The target was 2-oxo-4-hydroxy-4-carboxy-5-ureidoimidazoline decarboxylase, an enzyme of uric acid breakdown, from Culicoidea, the mosquitoes and their relatives. The site was a mostly helical surface on which aromatic and aliphatic side chains lay beside polar and charged ones.

Target sequence: MRPKLSLQQLNELSSAEFHKTFENVIECWPEAAIFCSALMPFKSFATLIAAFQNYLDRLPSETKLKILRLYPDLAGKMLDTNELSEDSSIEHASAGLDNLSAEDKKKLTELNESYKTKFGFPFVVCVREASKFEVILRSVSERIHNNVDQELETALGEVKKICRLRILQLVDNL

Starting minibinder, 68 residues: VRRRERDAAVRRLARQLEEYQRAGDPYGIMDVMFELLRLFPSSEDLREALEESDSEVLRQFARRLYGA

Modelled complex:
Amino acid sequence: MRPKLSLQQLNELSSAEFHKTFENVIECWPEAAIFCSALMPFKSFATLIAAFQNYLDRLPSETKLKILRLYPDLAGKMLDTNELSEDSSIEHASAGLDNLSAEDKKKLTELNESYKTKFGFPFVVCVREASKFEVILRSVSERIHNNVDQELETALGEVKKICRLRILQLVDNL
Amino acid sequence: VRRRERDAAVRRLARQLEEYQRAGDPYGIMDVMFELLRLFPSSEDLREALEESDSEVLRQFARRLYGA
């Protein structure tokens, strides 16, 4: 792991160093780091995080959609990885969990494709824990029923959570 | 006509930017940046407009944003 920045070290970065350091806290969207560099010095890591989140809130809807489309299809990737993991399925089959998991995988696959078709961007959720599959399945099952405007803002809220976690990996938030 | 109106808006925004920088108001600075982006819709257009501005405040701002 690279050394984390103290608040003082953060505020001593050149603009170019800031841009490079924070270029991917919003997925593949380095313009956010360019805009937020204009706000140095930051009084706290909370104000740094708030600057990136406020930037996202101010974007026109078309730009919010462009950003969402840059995020990985985590549900699709997780389904592919789990299928590869279940090629060594002897351990899972012996527990009887594969039947429930396989049926839930079919549900998630169908919901994920329907979600992407309805909203035009991948399902984005900030996931932290070992129960990722159940959280994602429940969350997409609920969120697919949102109207387009509601889901744009809900998904942007998840981007804000991911952005915060990525920033916290870069800074020493003692 | 539109150029004259845009030049007047840019002068107003340069004055506002200086005031927000002096006050340490990051949300005011961001408001100015988004208004400038409305006037210069791409990042390349905005960078060029700031770097070539008659306003020293905006030229210094461009150096701060884009660094050399």

All structures and binding effects described here were predicted by computer, and none was measured in a lab.

The starting binder met the target mainly through its second and fourth helices. Each mutant was made from, and compared with, the best design up to that point, called the parent. All mutations were in the binder.

## Mutant 1: Y27N/M33P

With Y27N/M33P in helix 2, the design was expected to be a weaker binder, and the parent was kept. Tyr27 had rested against target Asn54 and made a backbone hydrogen bond to target Arg58. Asn27 kept that bond and traded the packing for further hydrogen bonding to the arginine. Met33 had touched target Phe35 and Ala38, whereas Pro33 reached only Phe35. Proline lacks the amide hydrogen that holds a helix together, so it may have strained helix 2, although neither mutation was tested alone.

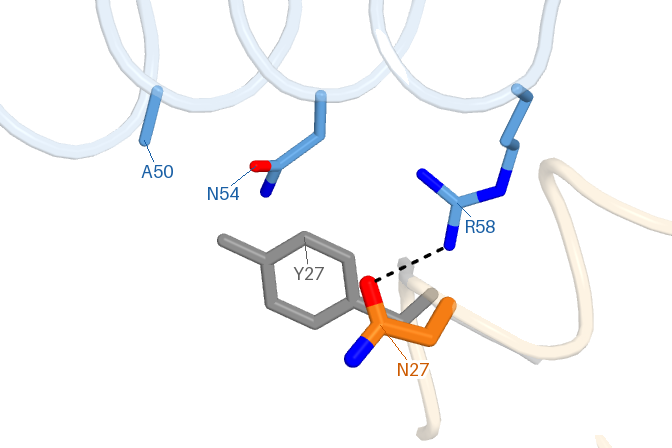
Y27N beside target Ala50, Asn54 and Arg58, with the old side chain in gray, the new one in orange and target residues in blue. These views use one predicted model apiece and draw its polar contacts as dashes; only those that persist from model to model count as bonds in the text.

## Mutant 2: Q21R

Q21R, in helix 1, left predicted binding about the same and was not retained. Neither the glutamine nor the arginine made lasting contact with the target. Binder Tyr27 stopped packing against target Asn54, at no apparent cost.

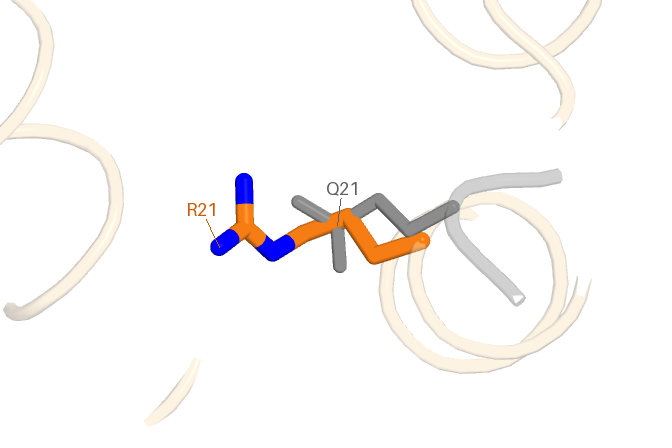
Q21R, with no target residue near enough to draw.

## Mutant 3: Y27D/M33V

Y27D/M33V was expected to be a stronger binder and became the new parent. Asp27 gave up the tyrosine's packing against target Asn54, kept the backbone hydrogen bond to target Arg58 and added a salt bridge to it. Val33 touched target Phe35 but fell short of Ala38, while binder Leu65 replaced binder Phe34 among the residues touching Phe35.

The first mutant had also lost those Asn54 and Ala38 contacts. The difference may therefore lie in pairing a negative charge with the arginine, in sparing the helix a proline, or in both.

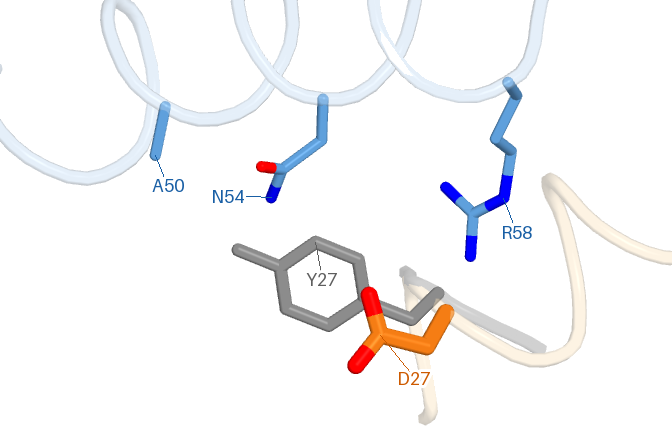
Y27D with target Ala50, Asn54 and Arg58.

## Mutant 4: P26L/S43K/F61L

The triple mutant P26L/S43K/F61L was expected to bind more strongly, and all three mutations were carried forward. Leu26 in helix 2 lay against target Leu39, and Leu61 in helix 4 against target Ala38, as their predecessors had. In helix 3, Lys43 grazed target Glu31, where the parent's serine had no stable contact.

Packing shifted elsewhere too. Binder Met30 gained target Asn54 and Tyr55, and binder Phe34 regained target Phe35. Binder Leu46 and Leu65 let go of that ring, and Leu65 lost its backbone hydrogen bond to target His19. Helix 2 may have settled more snugly, but no single mutation could be credited.

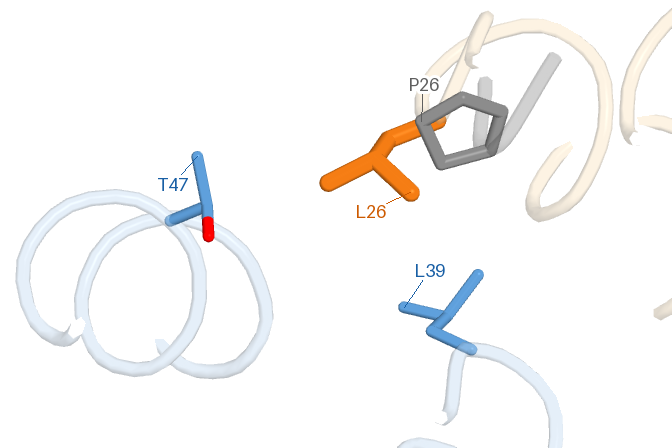
P26L with target Leu39 and Thr47.

## Mutant 5: A68Y

A68Y, at the binder's C-terminus, gave what was expected to be a stronger binder, and it became the parent. Ala68 had brushed target Ser14 and Ala16, yet Tyr68 found no steady partner, and binder Arg63 lost a backbone hydrogen bond to target Ser15. The contacts did not explain the gain.

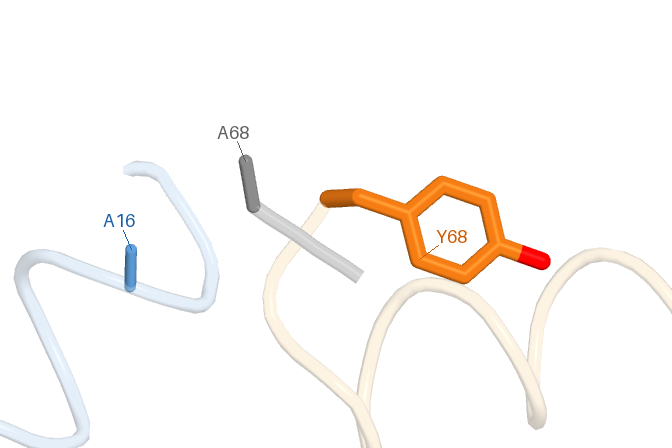
A68Y near target Ala16.

## Mutant 6: R3E/R47A

R3E/R47A was expected to be a much weaker binder and was discarded. These positions, in helices 1 and 3, had no lasting target contact before or after. Binder Arg64, however, lost its hydrogen bond to the backbone of target Ala38. Replacing two arginines made the binder more negative and might have disturbed its fold, but the size of the drop remained largely unexplained.

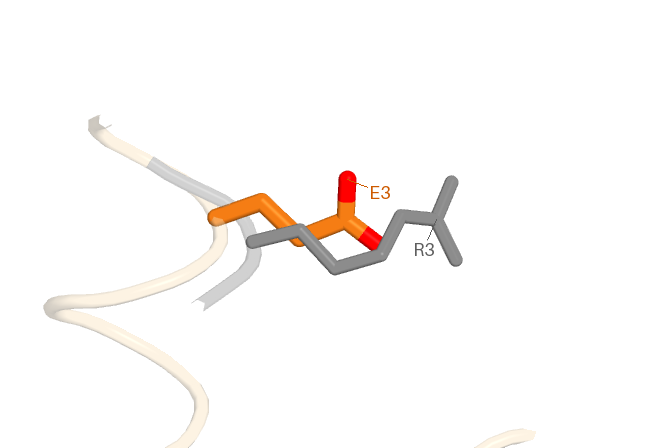
R3E, with no target residue close enough to show.

## Mutant 7: L37Q

L37Q, in helix 2, was expected to bind about as well as the parent, which stayed in place. Gln37 leaned on target Phe35 just as the leucine had. Glutamine's methylene groups can lie against an aromatic ring, which may have been all this position needed.

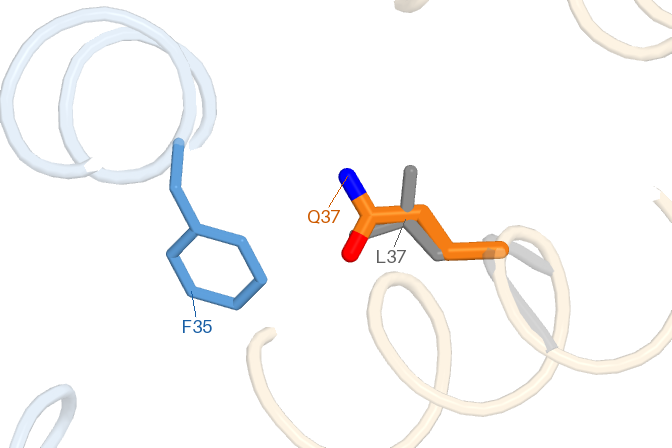
L37Q with target Phe35.

## Mutant 8: D27Y/F34Y/L61F

Combining D27Y/F34Y/L61F was expected to give a far weaker binder, so the parent stood. The mutant could not be placed reliably on the target, leaving its contacts unknown. In the parent, Asp27 paired with target Arg58, Leu61 touched target Ala38, and Phe34 nestled among target Phe35, Tyr55, Arg58 and Leu59.

Tyr27 and Phe61 had both been accommodated in the starting design, which cast suspicion on Tyr34, since a hydroxyl is costly to bury in greasy surroundings. The two reversions could also have contributed.

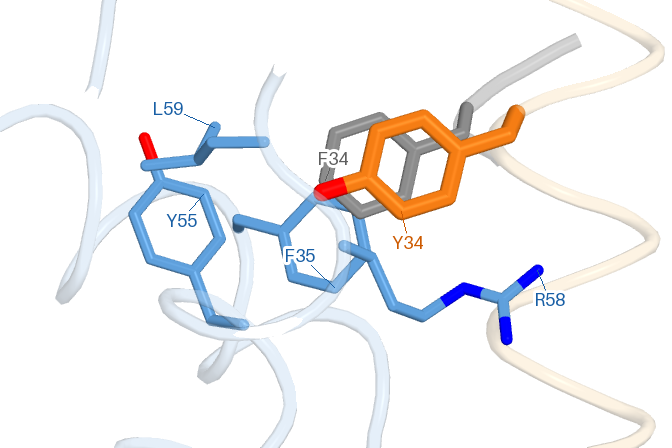
F34Y with target Phe35, Tyr55, Arg58 and Leu59.

## Mutant 9: L26Y/V33A/L37K

L26Y/V33A/L37K, all in helix 2, sharply weakened predicted binding and was dropped. Leu26 had sat against target Leu39. Tyr26 instead reached target Phe42 and Thr47 and hydrogen-bonded to the backbone of target Pro41 and Lys43. Ala33 still touched target Phe35, but Lys37 lost the leucine's contact with it.

Binder Met30 also left target Leu39, and binder Arg64 lost its backbone hydrogen bonds to target His19 and Ser37. The new contacts apparently could not make up for looser coverage of the hydrophobic patch and a poorer grip by helix 4.

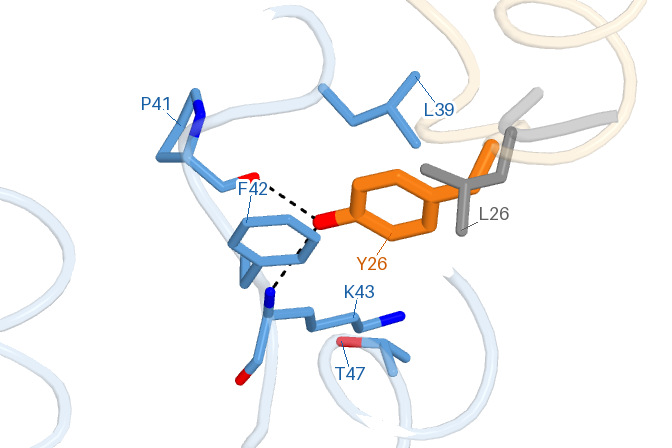
L26Y with target Leu39, Pro41, Phe42, Lys43 and Thr47.

## Mutant 10: F34L/G67M

The F34L/G67M mutant was expected to be a much weaker binder and was not kept. Leu34 held on to target Phe35 and Arg58 but missed Tyr55 and Leu59, which the phenyl ring had reached. In the binder's tail, Gly67 had skimmed target Ser15, Ala16 and His19, and Met67 skimmed only Ser15 and His19. An underfilled space around position 34 seemed the likelier cause, though the methionine could not be excluded.

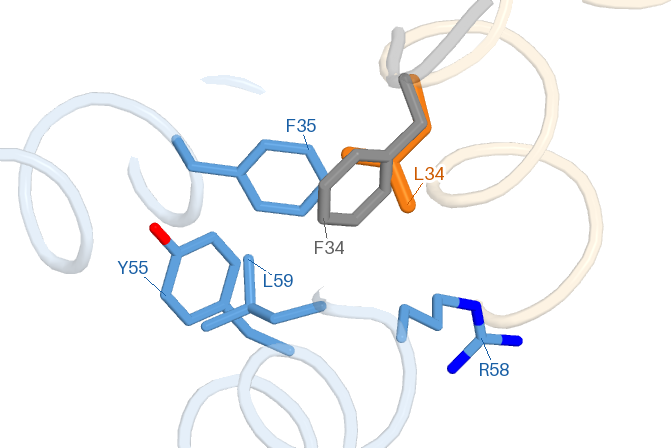
F34L with target Phe35, Tyr55, Arg58 and Leu59.

## Mutant 11: R64W

R64W, in helix 4, was expected to bind far more weakly, and the arginine stayed. Arg64 had lain along target Ser37, Ala38 and Met40, hydrogen-bonding to the backbone of the last two. It also made backbone hydrogen bonds to target His19 and Ser37. With Trp64, no dependable arrangement of the complex emerged. A rigid indole probably could not imitate arginine's flexible reach and its ability to donate hydrogen bonds to several carbonyls.

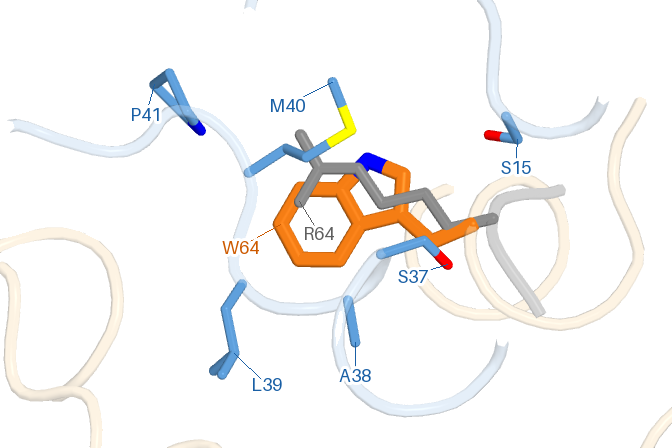
R64W laid onto the parent's pose, with target Ser15, Ser37, Ala38, Leu39, Met40 and Pro41.

## Mutant 12: E19A/Q21R

E19A/Q21R, in helix 1, was expected to be neither a stronger nor a weaker binder, and the parent remained. Binder position 19 had no steady contact in either form. Unlike Gln21, Arg21 hydrogen-bonded to the backbone of target Ala38. That bond may have gained little over the bonds to water it replaced.

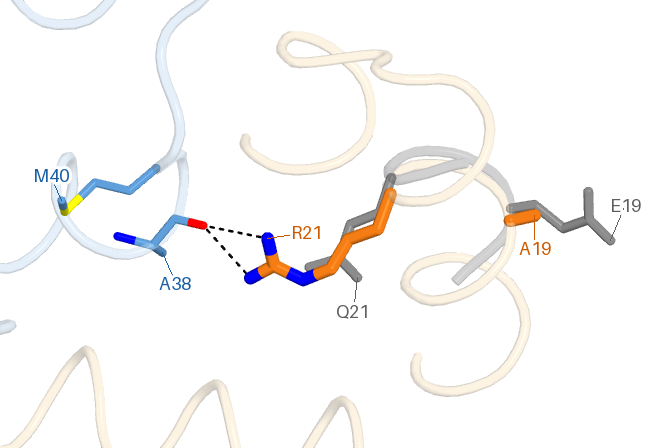
Q21R and E19A with target Ala38 and Met40.

## Mutant 13: R2S/V57A

R2S/V57A made no clear difference to expected binding and was not adopted. Neither position, in helices 1 and 4 respectively, engaged the target before or after. Binder Asp27 picked up a backbone hydrogen bond to target Arg58 without evident benefit.

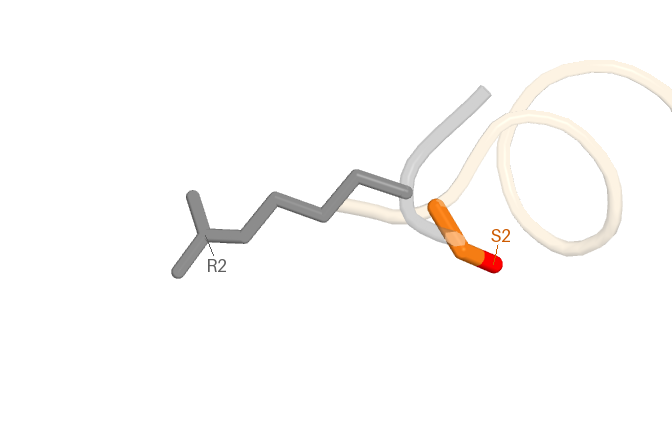
R2S, with no target residue within drawing distance.

## Mutant 14: L61D/Y66P

With L61D/Y66P in helix 4, the design was expected to be a far weaker binder and was set aside. Leu61 had covered target Ala38, and Tyr66 had grazed target His19. The mutant had no trustworthy placement from which to read new contacts. A charge facing a nonpolar surface and a proline within the helix were both plausible causes.

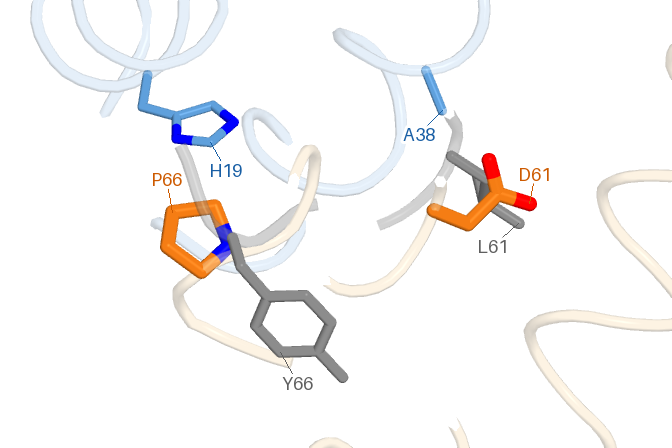
Y66P and L61D with target His19 and Ala38.

## Mutant 15: V57A

On its own, V57A was expected to bind much like the parent, which was retained. Neither valine nor alanine here made stable contact with the target, in keeping with the neutral result for R2S/V57A.

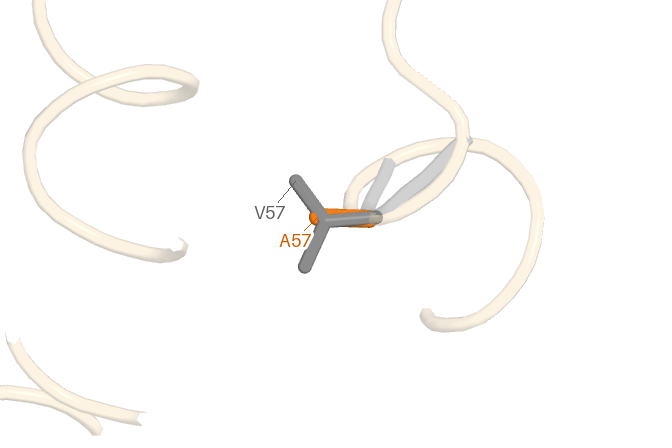
V57A, with no target residue near enough to appear.

## Mutant 16: V1P/D31S

V1P/D31S left predicted binding essentially unchanged and was not carried forward. The binder's first residue had no steady target contact either way. In helix 2, Ser31 replaced the aspartate's salt bridge to target Arg58 with a hydrogen bond, and binder Asp27 added a backbone hydrogen bond to the same arginine. With Asp27 supplying a negative charge, a neutral polar neighbor may have sufficed.

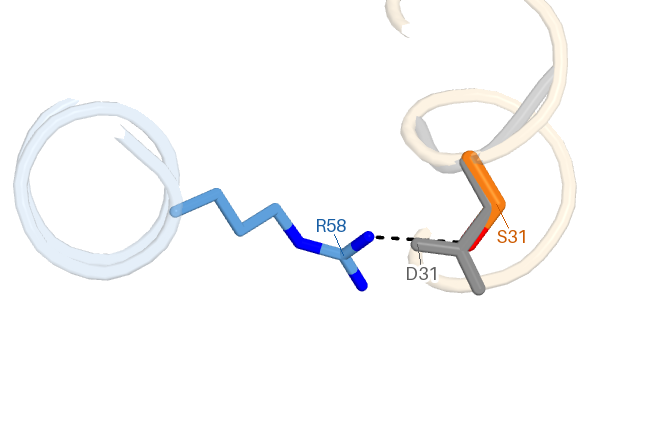
D31S with target Arg58.

## The final design

The best design was mutant 5, which carried P26L/Y27D/M33V/S43K/F61L/A68Y. It was expected to be a much stronger binder than the starting design, and its interface was predicted with confidence.

Final sequence: VRRRERDAAVRRLARQLEEYQRAGDLDGIMDVVFELLRLFPSKEDLREALEESDSEVLRQLARRLYGY

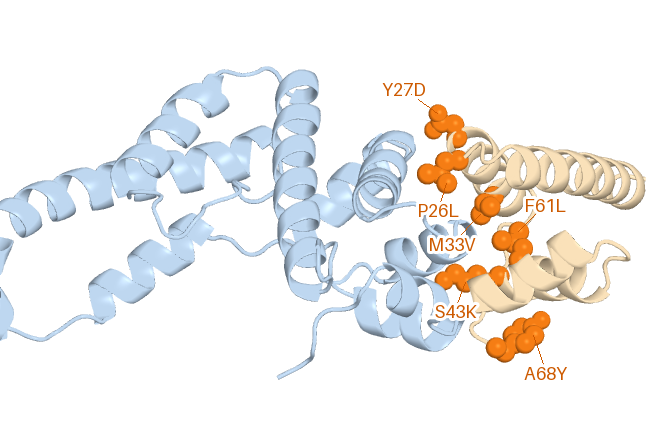
The whole final complex, with the target in pale blue, the binder in pale orange and side chains that differ from the start as orange spheres.

## What this target wanted

The predictions favored a hydrophobic face on helix 2. Binder Leu26 and Ile29 covered target Leu39, binder Val33 and Leu37 met target Phe35, and binder Met30 and Phe34 stretched from that ring to target Tyr55 and Arg58. Position 37 tolerated glutamine, but both mutants that replaced Phe34 fared much worse, albeit with other mutations present. Beside this face, the favored designs paired Asp27 with target Arg58, while binder position 31 accepted aspartate or serine.

On helix 4, the predictions favored Arg64 bonding to the target backbone, flanked by nonpolar Leu61 and Leu65 against target Ala38 and Ile34. A terminal Tyr68 helped for reasons that stayed unclear.

The clearest thing to avoid was tryptophan in place of Arg64. Combined mutants also argued against prolines at binder positions 33 and 66, charges at 37 and 61, and changing Arg3 and Arg47 together, even though neither had a steady target contact.